Stepwise editing of a nanobody against a Rap1a immunity protein domain

The target was a Rap1a immunity protein domain-containing protein from Rhodobacterales.

Target sequence: MKLLAVLLCMTSAPLAAQTASGNEIAAACDHLDEADIRGGYCIGYIIGAWEGIKIGAFEALVVSGAKGTAEELDGMVNSILGICAPVSVERGQIVDIVIGYFEQNPAIRHLPARSLIREAMVESFPCK

Starting nanobody, numbered sequentially along the chain: EVQLVESGGGLVQPGGSLRLSCAASGVTFGIYRMGWFRQAPGKGREFVATHRSGATSERTNYADSVKGRFTISRDNAGNSVYLQMNSLRAEDTAVYYCLFSGRDYDDPGGLYEYWGQGTQVTVSS

Co-folded model of the target and the binder:
């Protein structure tokens, strides 16, 4: 097989993994006070990404045979992610934490937004 | 329910200072703009100052007539906004209203606005 054919196969895989950057989501979050869709996109993305991160870890636990109540499994998910948030934390707090993290960390906003959302939550609710 | 309560108005001599406060209670949504407007007798409501939240920068804007004399600020919790008014003039006499704008986390596509009841500022010798 020619080396060029191998390189073409390798380059086609990255197109399936495209995701929003922290810069893209932070730019949308600058429109929260405006009557346009970008403010809604900001809040919706942050909540959806956080819930998606938790659902992914939850499903991995269930497939591996973990048992418990919904609260017990949620606590296990948070511990695996490195996040020990009280059960009383509200979605509005999560949005505020993430927006503040974008503001305070301009040097890393080029990274995937979902990774920055996880890091913001780890920073705010560290285990131990 | 959402309530906005202004305070700090009163009678002051020209050249004097006042500090207005506006506190929100009953808020179950994110507040992303806070502002001050004023209405002099027989006139329409006019813009004074805004503070806007953002992920890349905070922004403040002032009406030209108050630049350099008035300063808008908010507390760290974001539920109160202040207007420091210095070098007051007779033309600053008005009822001052605060405005909060925000989004419901359960329906974030909509923008909501709430107005306070107003506080009287009178600049007179």
């Amino acid at each position: 097989m020619k080396l060029l054919a191998v390189l073409l196969c390798m380059t086609s895989a990255p197109l399936a993994a495209q995701t929003a950057s922290g810069n893209e989501i932070a730019a949308a979050c600058d429109h929260l006070d405006e009557a346009d869709i970008r403010g809604g996109y900001c809040i919706g993305y942050i909540i959806g990404a956080w819930e998606g991160i938790k659902i992914g870890a939850f499903e991995a636990l269930v497939v591996s045979g973990a048992k418990g109540t919904a609260e017990e499994l949620d606590g296990m998910v948070n511990s695996i992610l490195g996040i020990c948030a009280p059960v009383s934390v509200e979605r509005g707090q999560i949005v505020d934490i993430v927006i503040g993290y974008f503001e305070q960390n301009p040097a890393i906003r080029h990274l995937p937004a979902r990774s920055l959302i996880r890091e913001a939550m780890v920073e705010s609710f560290p285990c131990k | 329910e959402v309530q906005l309560v202004e305070s700090g108005g009163g009678l002051v001599q020209p050249g004097g200072s006042l500090r207005l406060s506006c506190a929100a209670s009953g808020v179950t949504f994110g507040i992303y703009r806070m502002g001050w407007f004023r209405q002099a007798p027989g006139k329409g409501r006019e813009f004074v100052a805004t503070h806007r939240s953002g992920a890349t920068s905070e922004r403040t804007n002032y009406a030209d007539s108050v630049k350099g004399r008035f300063t808008i600020s908010r507390d760290n919790a974001g539920n109160s906004v202040y207007l420091q008014m210095n070098s007051l003039r007779a033309e600053d006499t008005a009822v001052y209203y605060c405005l909060f704008s925000g989004r419901d986390y359960d329906d974030p596509g909509g923008l909501y606005e709430y107005w306070g009841q107003g506080t009287q500022v009178t600049v007179s010798s």

All structures and changes in binding described here were computational predictions, and none was checked by experiment.

Round 1 made the binder edits A55S and R59H in CDR2. A55 had rested against target A26, with its backbone hydrogen-bonded to target D30, E103 and R109, whereas R59 had no consistent partner. With these edits, affinity was predicted to decrease, and the starting design remained the current lead. The variant could not be placed reliably on the target, so its contacts offered no explanation.

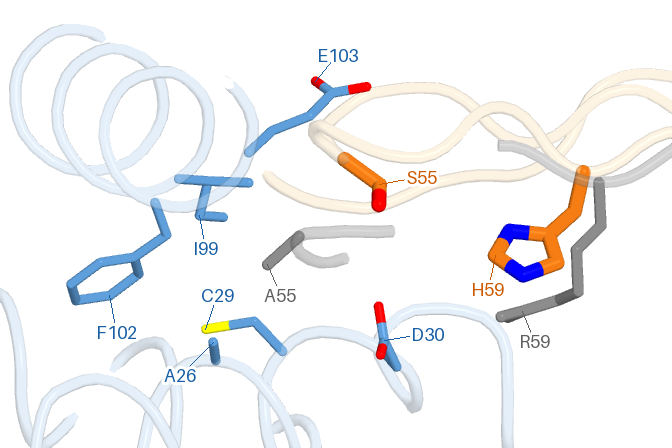
A55S and R59H overlaid on the earlier pose near target A26, D30 and E103, with old side chains gray, new ones orange and target residues blue. These views use one predicted model apiece and draw its polar contacts as dashes; the discussion ignores those that don't recur across predictions.

Round 2 made Y105R and G109I in CDR3. Y105 had lain against target G92 and V95 and hydrogen-bonded to target D96, while G109 had grazed target G40. Predicted affinity diminished versus the current lead, and both edits were dropped. No dependable binding geometry emerged. Arginine may have suited the partly nonpolar helix surface less well than a ring, although its effect was not separated from that of G109I.

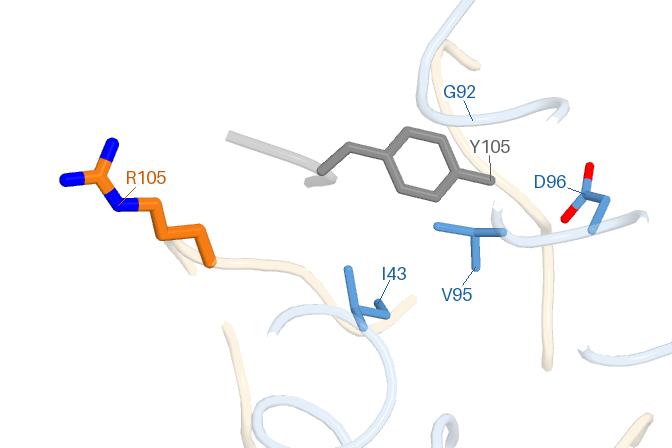
Y105R overlaid on the earlier pose beside target I43, G92, V95 and D96.

Round 3 combined G54L in CDR2 with L111F in CDR3. G54 had only brushed target C29, D30 and E103, and L111 had covered target loop residues D33, E34 and A35. The prediction read as a probable gain in affinity, and the variant became the current lead. L54 now met target L32, and F111 covered the same loop as before. Nearby, binder R52 gained a salt bridge to target D30, and binder T56 a hydrogen bond to target E103. Binder A55 moved from target A26 to I99, giving up its backbone bonds to target D30 and E103. Hydrophobic contact between the leucines plausibly helped, but the phenylalanine or the rearranged CDR2 could also have contributed.

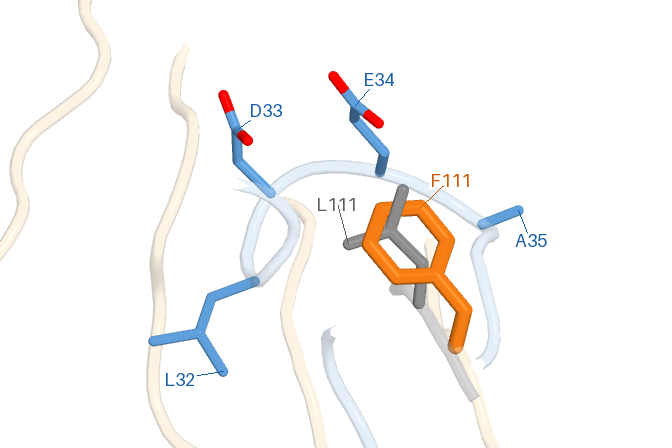
L111F beside target L32, D33, E34 and A35.

Round 4 made A55G and T56V in CDR2, where A55 had touched target I99 and T56 had hydrogen-bonded to target E103. With this pair, affinity was expected to stay about the same, and the current lead was kept. G55 only skimmed target I99, G100 and E103, while V56 leaned on E103 and bonded to it through the backbone. The alanine methyl and threonine hydroxyl therefore seemed dispensable, unless the valine compensated for their loss.

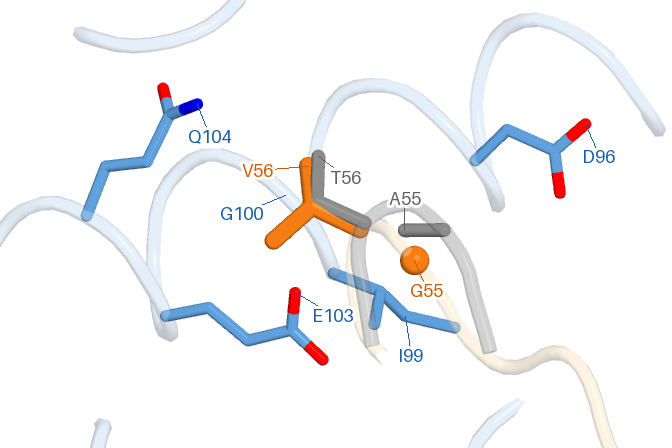
A55G and T56V near target I99, G100 and E103.

Round 5 paired A55R in CDR2 with Y105S in CDR3. A55 had contacted target I99, and Y105 had by then settled against target I43, I47, G92 and V95. Modelled affinity fell far below that of the current lead, and the pair was discarded. There was no trustworthy model of the complex. Serine may have left the hydrophobic patch uncovered, and arginine may have been too bulky and polar beside target I99.

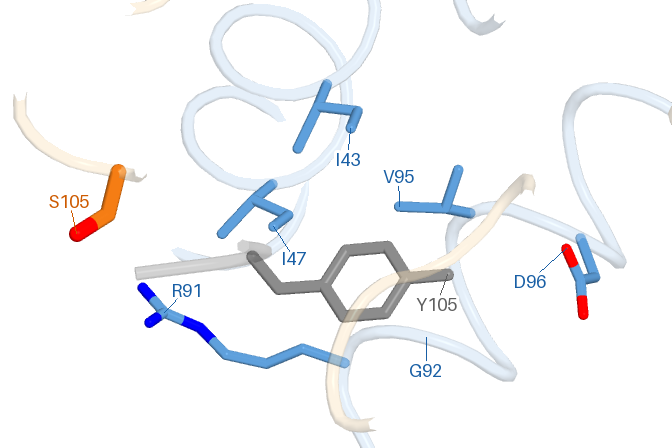
Y105S overlaid on the earlier pose near target I43, I47, G92 and V95.

Round 6 made R52F and L54E in CDR2. R52 had formed salt bridges with target D30 and D33 and a hydrogen bond to the D30 backbone, and L54 had touched target L32. The computed result pointed to a large loss in affinity, so neither edit was kept. The variant's position was uncertain, but removing a positive charge and adding a negative one probably worked against binding to so acidic a surface.

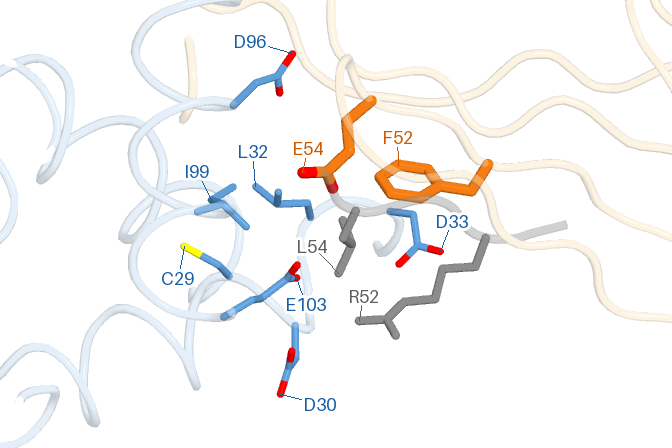
R52F and L54E near target D30, L32 and D33.

Round 7 combined R33N in CDR1 with S57Y in CDR2. R33 had lain against target D33 in a salt bridge, and S57 had hydrogen-bonded to target E103. Following these edits, affinity was predicted to decline, and the current lead stood. No reliable pose was obtained. Asparagine could not have preserved the charge pair, and tyrosine may not have fitted in the serine's place, so either edit could have been responsible.

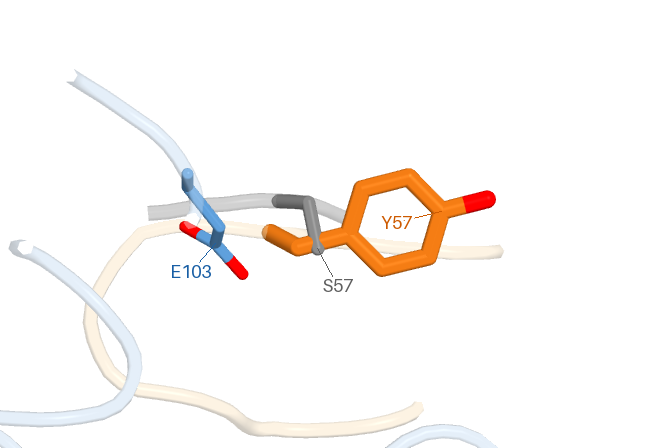
S57Y overlaid on the earlier pose beside target E103.

Round 8 made G109F and G110L in CDR3. G109 had made glancing contact with target G40, and G110 had no persistent contact. Predicted affinity improved over the current lead, and both edits were carried forward. F109 lay against target I37, G40 and Y41, L110 did not engage the target, and binder R52 lost its salt bridge to target D30. A glycine in a helix leaves room for a flat ring, so packing over target G40 was a likely source of the gain. An effect of L110 on loop shape could not be excluded.

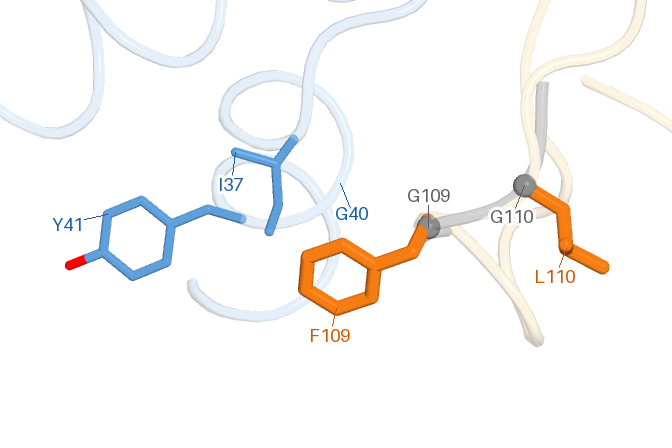
G109F and G110L with target I37, G40 and Y41.

Round 9 made the single CDR3 edit Y105H, replacing the ring that had covered target I43, I47, G92 and V95. The prediction indicated a probable gain in affinity, and this variant became the current lead. H105 formed a main-chain hydrogen bond with the backbone of target G92. Binder Y32 gained a hydrogen bond to target D96, and binder R52 packed against target D30 and recovered that salt bridge. Binder R103 lost its bonds to the backbone of target H31 and D36 and its contact with target G39. The smaller ring may have let the loops seat more favorably. Serine was smaller still, but had been tested only alongside A55R.

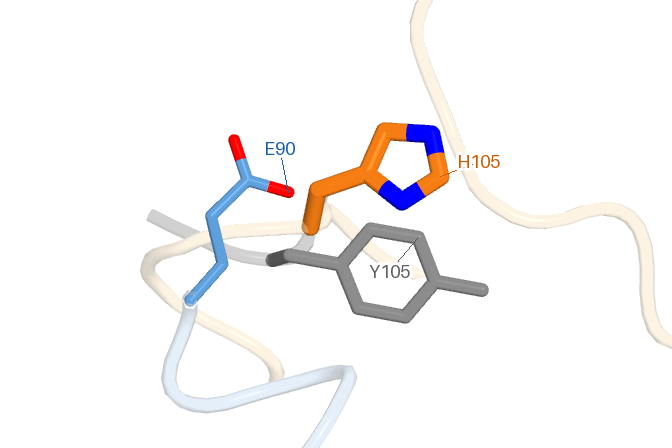
Y105H near target E90, with the earlier binder overlaid on the new pose.

Round 10 made R59K in CDR2, where R59 had by this stage formed a salt bridge with target D30. With lysine there, affinity was expected to hold roughly steady, and the edit was not adopted. K59 scarcely reached target D30, which suggested that this salt bridge contributed little, or that a nearby positive charge sufficed.

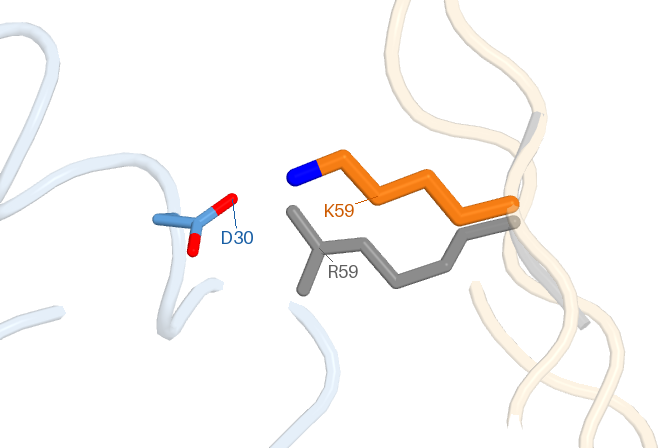
R59K beside target D30.

Round 11 made D106Y and F111M in CDR3. The D106 backbone had hydrogen-bonded to target R91, and F111 had rested on target D33, E34 and A35. Computed affinity diminished sharply versus the current lead, which was retained. The binding arrangement could not be predicted with confidence. Losing a negative charge near target R91, or exchanging a flat ring for a flexible chain, might each have been costly.

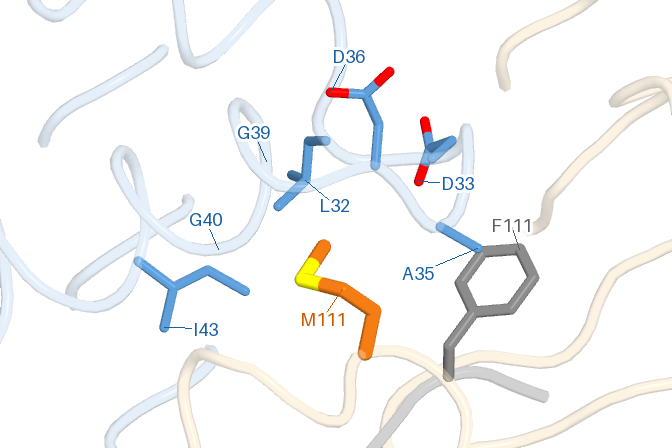
F111M near target L32, D33, A35 and D36.

Round 12 combined L54F in CDR2 with R103T in CDR3. Both original residues had touched target L32, and R103 had also contacted target I43 and hydrogen-bonded to the backbone of target L32 and E34. The prediction read as a large loss in affinity, and the edits were set aside. No convincing pose was found. Threonine was probably too short to reach the backbone carbonyls as arginine had, although crowding by F54 was also possible.

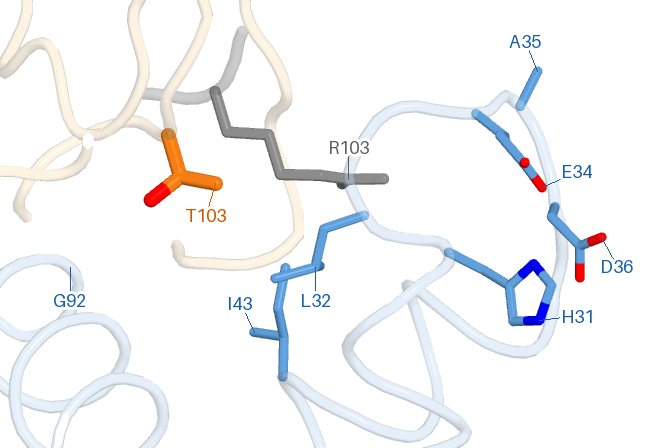
R103T near target L32, E34 and I43.

Round 13 paired R59N in CDR2 with R103Q in CDR3. R59 had bridged to target D30, and R103 had held the backbone of target L32 and E34 while lying against target L32 and I43. With both arginines replaced, affinity was predicted to drop steeply, and the current lead was unchanged. The new contacts could not be assigned. Together with the previous round, this implicated binder R103, though it was never edited alone and the reduced positive charge at position 59 may also have mattered.

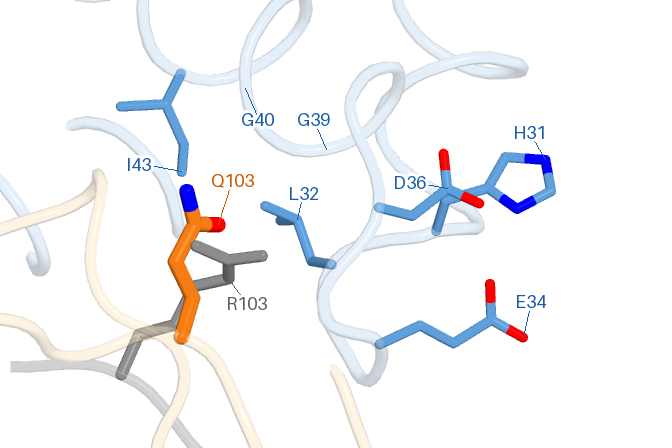
R103Q overlaid on the earlier pose near target L32, E34, D36 and I43.

Round 14 made F111W in CDR3, at the ring that had lain across target D33, E34 and A35. Predicted affinity diminished relative to the current lead, so phenylalanine stayed. W111 touched the same residues, but binder R33 no longer packed against target D33. The larger indole may have disturbed its surroundings without finding a new partner.

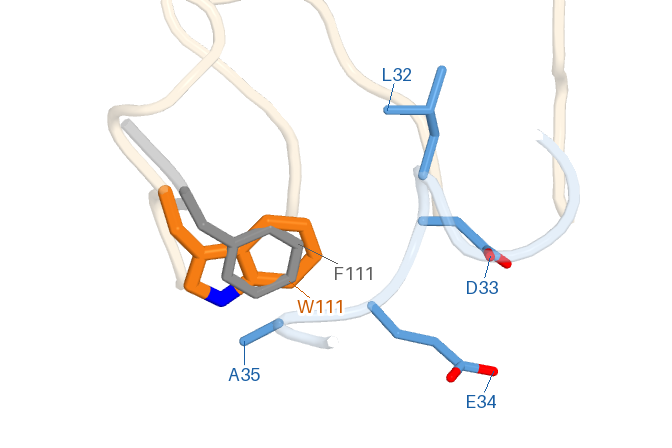
F111W beside target L32, D33, E34 and A35.

Round 15 made R52N and R59K in CDR2. Both arginines had formed salt bridges with target D30, and R52 had also bonded to its backbone and packed against target D30 and D33. The modelled result pointed to a large loss in affinity, and the variant was discarded. N52 hydrogen-bonded to target D33, and K59 paired with target E103. Binder Y32 and L54 gained contact with target D96 and I99, respectively, but binder A55 left I99 and binder T56 lost its bonds to target E103. Because R59K alone had been nearly neutral, R52N was the likelier cause, perhaps by releasing CDR2 from target D30.

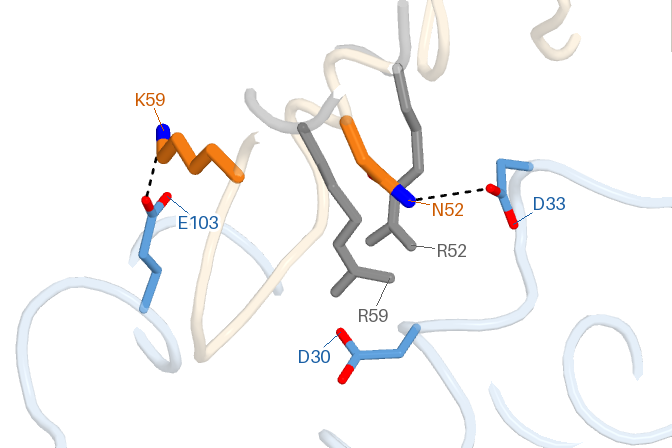
R52N and R59K with target D30, D33 and E103.

Round 16 combined Y32I in CDR1 with L54A in CDR2. Y32 had rested on target L32 and D33 and hydrogen-bonded to target D96, and L54 had also touched target L32. With these edits, affinity was expected to decrease greatly, and neither was kept. Binder I32 preserved the packing but lacked the hydrogen bond, while A54 left target L32 and merely grazed target E103. A new bond from binder S101 to the backbone of target D33 apparently did not compensate. The missing hydroxyl and the shortened hydrophobic side chain were both plausible causes.

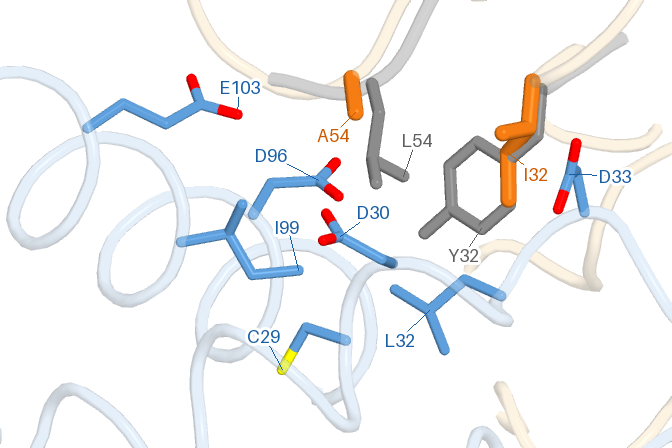
Y32I and L54A near target L32, D33, D96 and E103.

The best design overall came from round 9 and carried G54L, Y105H, G109F, G110L and L111F. It was predicted to bind far better than the starting nanobody, and its interface was modelled with moderate confidence.

Final sequence: EVQLVESGGGLVQPGGSLRLSCAASGVTFGIYRMGWFRQAPGKGREFVATHRSLATSERTNYADSVKGRFTISRDNAGNSVYLQMNSLRAEDTAVYYCLFSGRDHDDPFLFYEYWGQGTQVTVSS

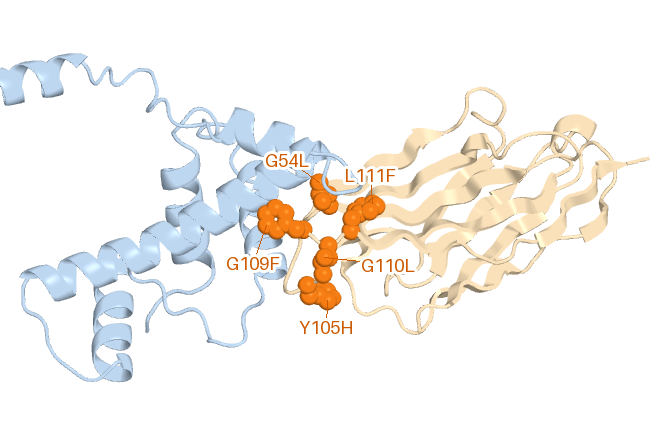
The whole final complex, with the target pale blue, the binder pale orange and side chains that differ from the start as orange spheres.

Taken together, the predictions favored a binder that met the acidic target segment from D30 to E34 with arginines and surrounded its L32 with nonpolar surface. Binder R52 engaged target D30, R103 held the target loop backbone, and R33 lay against target D33. Binder L54 and Y32 covered target L32, with the tyrosine also bonding to target D96. In CDR3, the preferred residues were histidine at 105 beside target G92, phenylalanine at 109 over target G40, I43 and G44, and phenylalanine at 111 across target D33 to A35. The unedited binder residues D107 and P108 added a salt bridge to target R91 and packing around target I43 and I47, respectively.

Modest edits at binder positions 55, 56 and 59 were sometimes tolerated, as with A55G plus T56V, or R59K. The predictions disfavored replacing the interface arginines with neutral residues, placing an acidic or very small side chain at 54, and enlarging 111 to tryptophan. Most of these preferences rested on paired edits, and so were less certain than those for histidine over tyrosine at 105 and phenylalanine over tryptophan at 111.